# Substitutions in a minibinder against the Tudor domain of Ribonuclease TUDOR 1

The target was the Tudor domain of Ribonuclease TUDOR 1 from Arabidopsis thaliana.

Target sequence: NPKRGDIVLAQFSLDNSWNRAMIVTAPRAAVQSPDEKFEVFYIDYGNQETVPYSAIRPIDPSVSAA

The site lay across the target's strands, which presented the nonpolar side chains of Ile7, Met22, Val24 and Phe41, along with Arg20 and Gln48. Loops contributed Arg4, Ile43, Asp44 and the stretch from Pro61 to Ala66. The binder, an 84-residue miniprotein, met this surface mainly with its own strands.

Starting binder sequence: MIRYYEGLRLLDLSINYKGIDYEAIAIYKKGRPTHLRVYLEDGGTILLRWKNGKFVYSKGNPPVSDDHMEVIKEFAEIVERAEQ

Predicted complex (target, then binder):
Amino acid sequence: NPKRGDIVLAQFSLDNSWNRAMIVTAPRAAVQSPDEKFEVFYIDYGNQETVPYSAIRPIDPSVSAA
Amino acid sequence: MIRYYEGLRLLDLSINYKGIDYEAIAIYKKGRPTHLRVYLEDGGTILLRWKNGKFVYSKGNPPVSDDHMEVIKEFAEIVERAEQ
């Protein structure tokens, strides 16, 4: 379940591209539908957007962590 | 905690201020700070942008109490001091 501060891929609403984003706000309860809303910050562009859960995908963290 | 992604580094920060734990994330691109996201205990979030060696308060942020401003300043100083 995505939680605040997680880095994810999120689909930008204007062009449908998938971009790195940080979860800003997430629902408190476990996600129960693809329509539940998350607020994301596109860290490579500096803009923010509310997207549905269906527009969020996991991202592999860097193998060079540490 | 430090998290790494291609071209990106995140520094997870926490402080205790007047008995309340606050969290923030400092975002670095190409080895330089770019943003600081501060999480407030009331669910609010504050975004600061790096400019000329300091974090500056963005226009789009909600108004904050004096206590929240001190929390924000404390997080900002942690990163700013390390970059001097």

All structures and binding outcomes described here were predicted by computation, and none was measured in an assay. Each trial modified the best variant so far, called the working design, and was compared with it.

## Trial 1: L8V/Y39F/G43E

In the starting binder, Leu8 rested against target Arg20 and Ile43, Tyr39 lay against target Arg4, and Gly43 had no lasting contact. Computed binding went up, and all three substitutions entered the working design.

The smaller Val8 touched only target Ile43, Phe39 kept the contact with target Arg4, and Glu43 found no steady partner. Binder Leu10 now reached target Met22, while binder Lys29 gained a hydrogen bond to the target's Ile43 backbone and packing against its Asp44. These neighboring adjustments may have helped, but no single substitution could be credited.

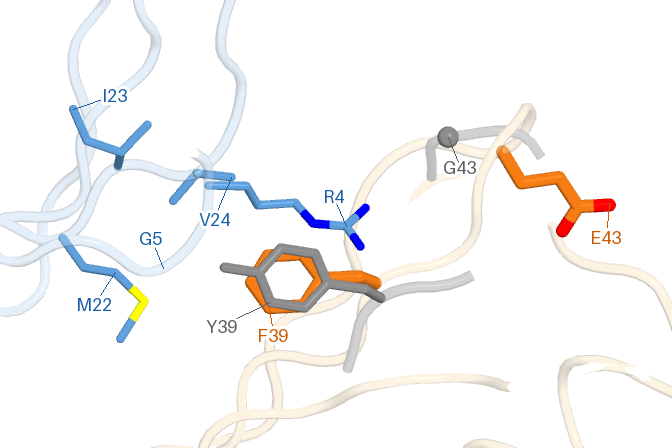
Y39F and G43E near target Arg4, Gly5, Met22 and Val24, with old side chains gray, new ones orange and target residues blue. Each close-up shows one of several predicted models, with close polar atoms joined by dashes; some don't hold up in repeat predictions, and the text doesn't count them.

## Trial 2: I25T/A26V/Y57F

Ile25, on the binder's third strand, touched target Gly5 and Met22, whereas binder Ala26 and Tyr57 made no steady contact. The variant was predicted to bind worse and was set aside.

Thr25 retained only target Met22, which lost its contacts with binder Leu10 and Ile27. A smaller, more polar side chain probably covered this nonpolar patch less well, although the other two substitutions may have contributed.

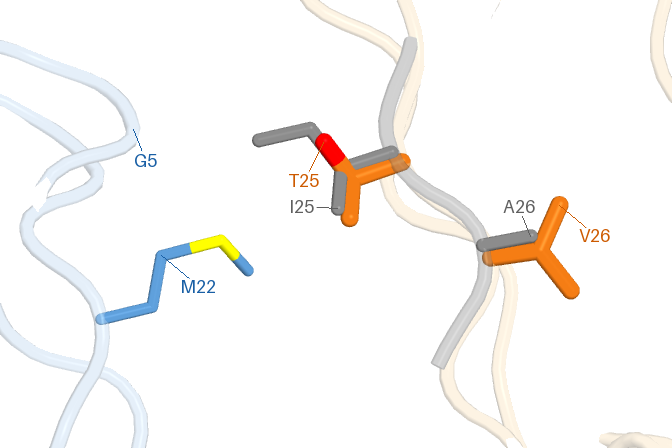
I25T and A26V beside target Gly5 and Met22.

## Trial 3: S58M

Ser58, on the binder's sixth strand, had no regular partner on the target. With methionine there, predicted affinity was essentially unchanged, and the working design kept serine.

Met58 did not engage the target either, which was consistent with the neutral result.

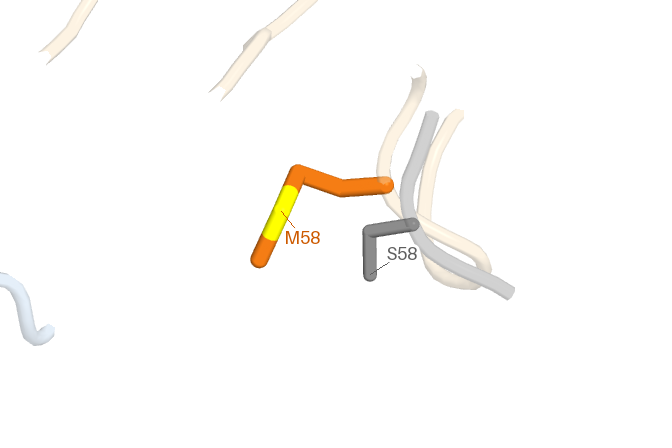
S58M, with no target residue near enough to be drawn.

## Trial 4: Y5W/K29Y

Binder Tyr5 lay against target Ile7, Ile59 and Val63. Binder Lys29 hydrogen-bonded to the backbone of target Ile43 and Asp44 and leaned on the latter. Replacing both was predicted to destabilize the complex severely, and the pair was dropped.

The binder could not be placed reliably, so no new contacts could be read. Tyrosine lacks lysine's flexible, charged tip, and tryptophan may have crowded its site, but these possibilities could not be separated.

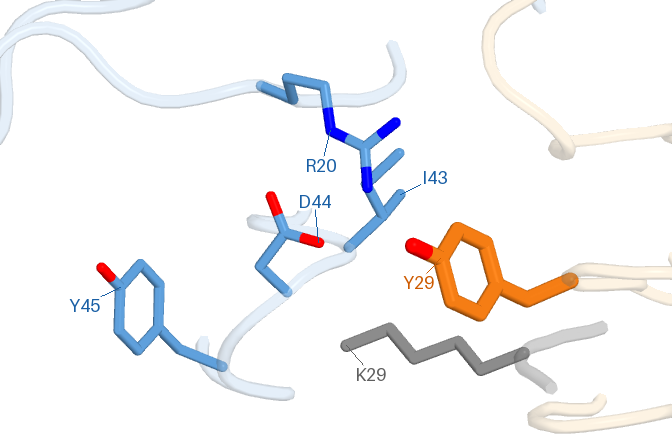
K29Y with target Arg20, Ile43, Asp44 and Tyr45.

## Trial 5: V8E/K29V

Binder Val8 touched target Ile43, in the same loop that binder Lys29 held. Computed binding went down sharply, leaving the working design as it was.

Again no dependable bound arrangement emerged. Glutamate put a charge where a nonpolar contact had been, and valine could not supply lysine's side-chain hydrogen bonds. Together they also made the binder more negative near target Asp44, a plausible further cost.

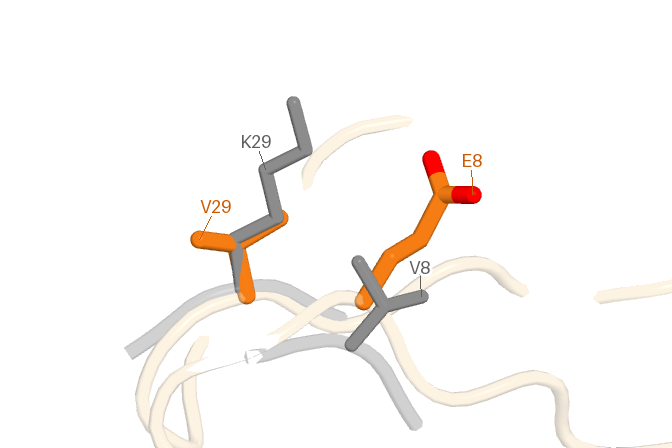
K29V and V8E, with the old binder laid onto the new pose and no target residue close enough to be drawn.

## Trial 6: Y4I

Tyr4, on the binder's first strand, rested on target Ala66. The isoleucine variant was predicted to bind about equally well and was not adopted.

Ile4 kept that contact and made a backbone hydrogen bond to target Ser62. The aromatic ring therefore seemed dispensable here.

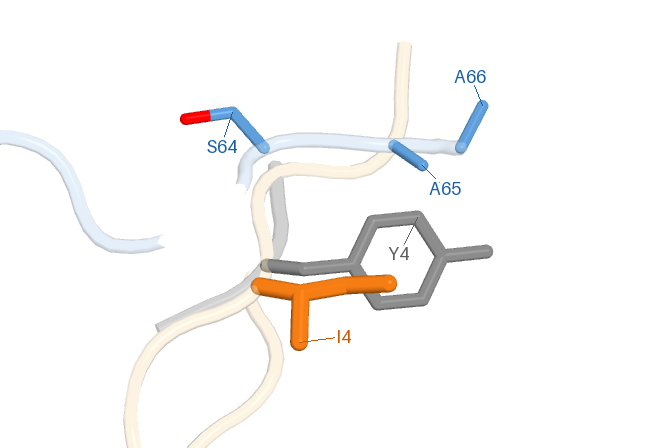
Y4I beside target Ser64, Ala65 and Ala66.

## Trial 7: L47Y

Leu47, on the binder's fifth strand, sat against target Phe41. Predicted affinity was lower with tyrosine, so leucine stayed.

Tyr47 held no steady contact with the target. Its longer, more rigid side chain and polar tip probably fitted poorly where leucine had met the ring.

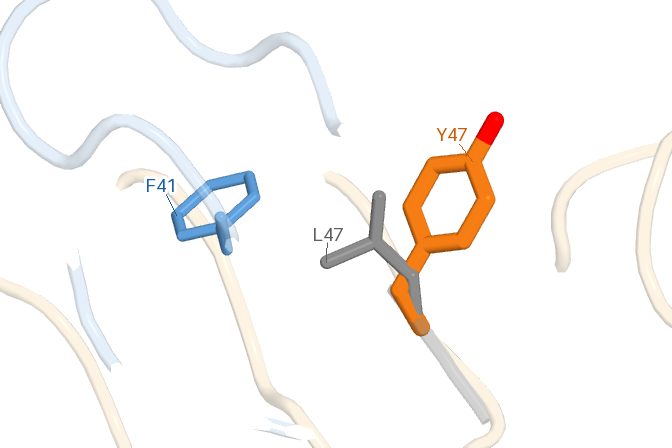
L47Y near target Phe41.

## Trial 8: H35Y/R37A

On the binder's fourth strand, His35 touched target Phe41, while Arg37 lay across target Val24 and Phe41 and hydrogen-bonded to target Gln48. The two substitutions were predicted to improve binding and were carried forward.

Tyr35 covered target Phe41 and Gly46, and Ala37 only grazed target Met22. Binder Thr45 gained a hydrogen bond to the backbone of target Val24. A larger ring and the removal of a bulky, charged neighbor may have let the surfaces fit more closely, though neither substitution was tested alone.

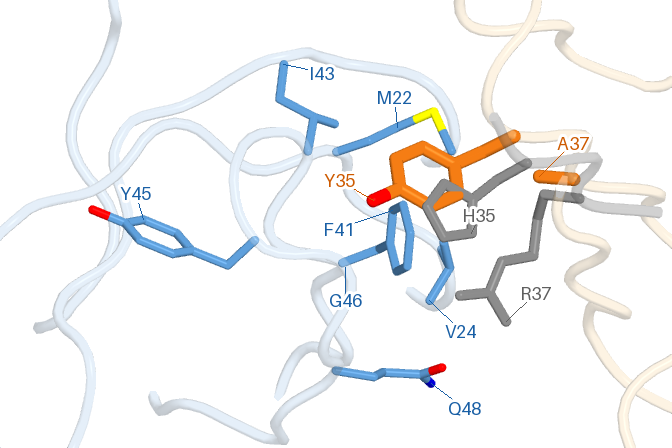
H35Y and R37A facing target Met22, Val24, Phe41, Gly46 and Gln48.

## Trial 9: S58M

Binder Ser58 still lacked a steady target contact when methionine was tried in the updated working design. Computed binding went up slightly, and Met58 was retained.

This time methionine reached target Phe41, although binder Arg49 lost a hydrogen bond to the backbone of target Gly46. The contrast with trial 3 suggested that H35Y/R37A had brought the ring within reach. A substitution's effect can depend on its surroundings.

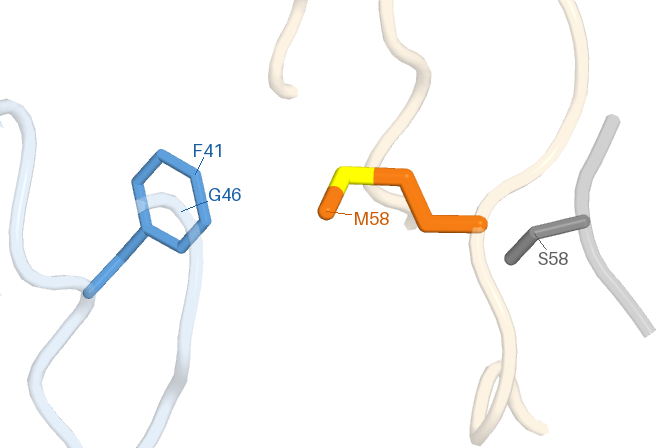
S58M near target Phe41 and Gly46.

## Trial 10: Y35F

This substitution removed the hydroxyl from binder Tyr35, which lay on target Phe41 and Gly46. Predicted affinity stayed about level, and the working design kept tyrosine.

Phe35 preserved both contacts, implying that the ring mattered more than the hydroxyl.

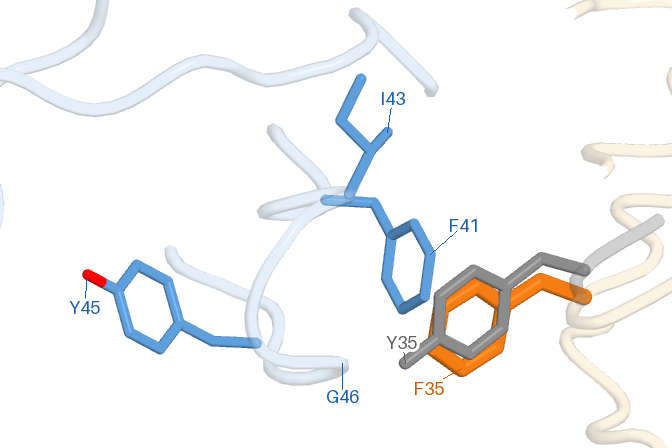
Y35F with target Phe41, Ile43, Tyr45 and Gly46.

## Trial 11: Y4V/L47H

Binder Tyr4 shared a backbone-to-backbone hydrogen bond with target Ser62, and binder Leu47 touched target Phe41. The variant was predicted to bind far worse and was discarded.

Val4 had no lasting contact, and the salt bridge between binder Glu41 and target Arg4 disappeared. His47 touched target Val24 and Phe41 and hydrogen-bonded to target Gln48, so its contacts alone did not explain the result. Burying a polar ring may have been costly, in keeping with trial 7. Valine could also have contributed, even though isoleucine had been tolerated at that position.

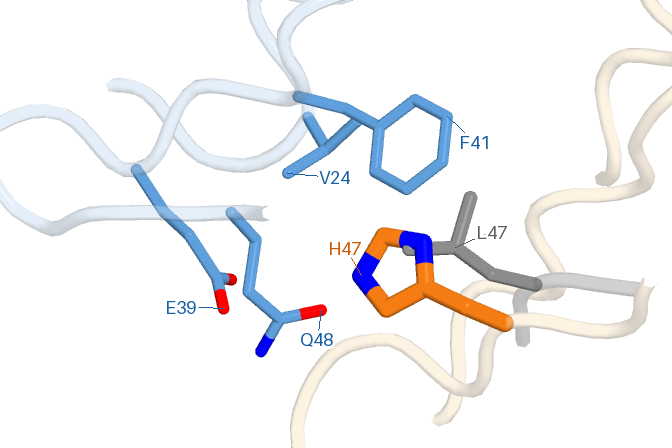
L47H among target Val24, Glu39, Phe41 and Gln48.

## Trial 12: Y35F/E41D/G44T

In the binder, Tyr35 covered target Phe41 and Gly46, Glu41 formed a salt bridge with target Arg4, and Gly44 had no steady partner. Computed binding hardly moved, and none of the substitutions was kept.

Phe35 again preserved the ring contacts. Asp41 made a backbone hydrogen bond to target Arg4 in place of the salt bridge, and Thr44 brushed the same arginine. Hydrogen bonds along the binder's first strand also rearranged, so gains and losses may have balanced.

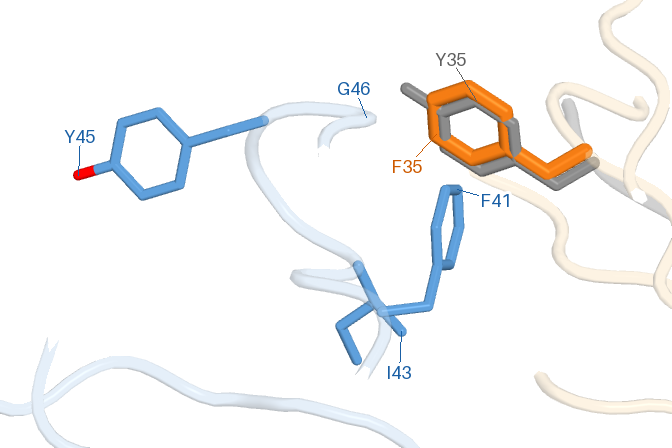
Y35F beside target Phe41, Ile43, Tyr45 and Gly46.

## Trial 13: V8F

Val8, on the binder's second strand, touched only target Ile43. Phenylalanine was predicted to stabilize the complex and joined the working design.

Phe8 spanned target Ile7, Arg20 and Ile43, and binder Ile27 also reached that last residue. An aromatic ring can lie against both aliphatic side chains and arginine, and this broader coverage apparently outweighed the loss of a salt bridge between binder Lys29 and target Asp44.

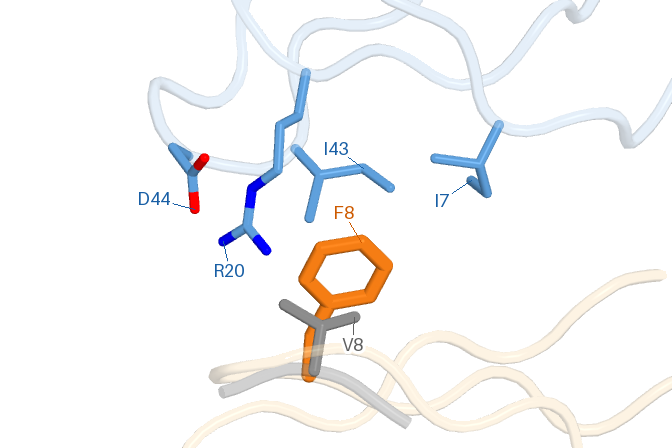
V8F with target Ile7, Arg20, Ile43 and Asp44.

## Trial 14: K29N

Lys29, on the binder's third strand, still donated a hydrogen bond to the backbone of target Ile43. Asparagine was predicted to impair binding, so lysine remained.

Asn29 made only glancing contact with that residue and was probably too short to keep the bond. This single substitution suggested that losing lysine had also contributed to the outcomes of trials 4 and 5.

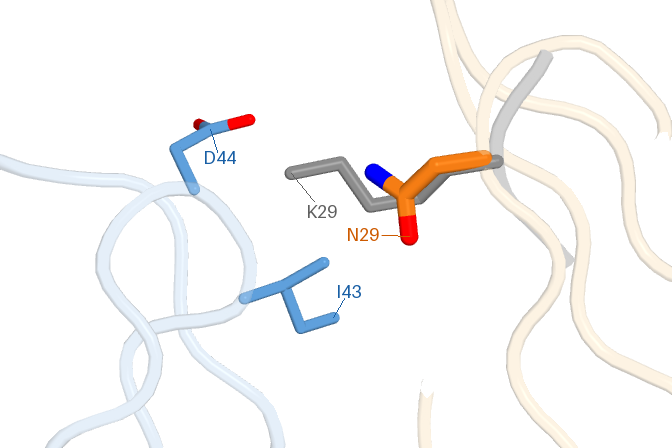
K29N near target Ile43 and Asp44.

## Trial 15: M1F/E41F/T45D

Binder Met1 had no steady contact, binder Glu41 paired with target Arg4, and binder Thr45 lay against target Val24 while hydrogen-bonding to its backbone. Predicted affinity was much lower, and the substitutions were rejected.

Neither new phenylalanine engaged the target, whose Arg4 lost its salt bridges to both Glu41 and Glu23 of the binder. Asp45 still touched target Val24 but lacked the hydrogen bond and sat near the negative charge of target Glu39. Lost charge pairing and new repulsion were likely causes, in unknown proportions.

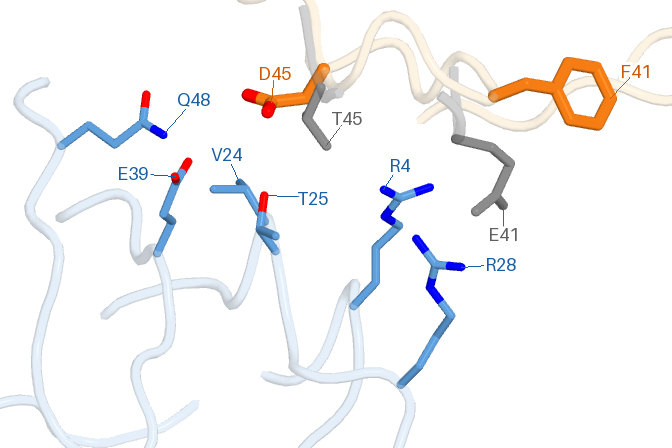
T45D and E41F near target Arg4, Val24, Arg28 and Glu39.

## The final design and what the target favors

The best design overall came from trial 13. Relative to the start, it carried L8F/H35Y/R37A/Y39F/G43E/S58M and was predicted to bind far better, with a confidently modelled interface.

Final binder sequence: MIRYYEGFRLLDLSINYKGIDYEAIAIYKKGRPTYLAVFLEDEGTILLRWKNGKFVYMKGNPPVSDDHMEVIKEFAEIVERAEQ

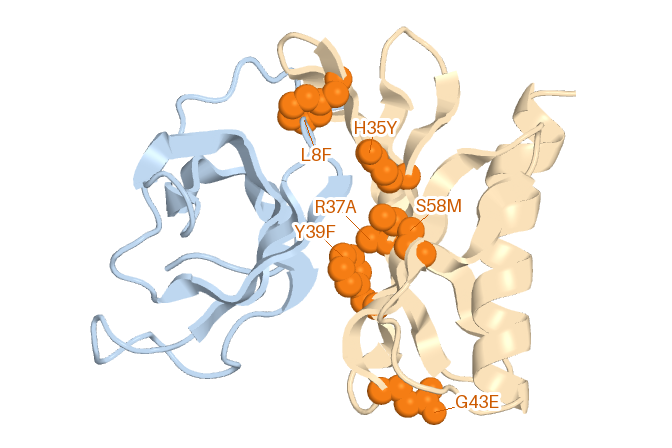
The whole final complex, with the target pale blue, the binder pale orange and side chains that differ from the start as orange spheres.

The predictions favored broad nonpolar coverage of the target's strands. Around target Phe41, this meant a binder with tyrosine or phenylalanine at position 35, tested alongside alanine at 37, with leucine at 47 and, for a slight gain, methionine at 58. Binder Phe8 covered target Ile7, Arg20 and Ile43. Binder Tyr5 and Leu10 also met target Ile7, while binder Ile25 and Ile27 covered target Met22.

The favored polar contacts joined binder Lys29 and Thr45 to the target backbone at Ile43 and Val24, and binder Glu23 and Glu41 to target Arg4. Binder Arg3 and Glu6 added hydrogen bonds but were never varied.

The predictions argued most directly against asparagine at binder position 29 and tyrosine at 47. With less certainty, because they came in combinations, they also disfavored acidic residues at binder positions 8 and 45, tryptophan at 5, threonine at 25, tyrosine or valine at 29, phenylalanine at 41 and histidine at 47.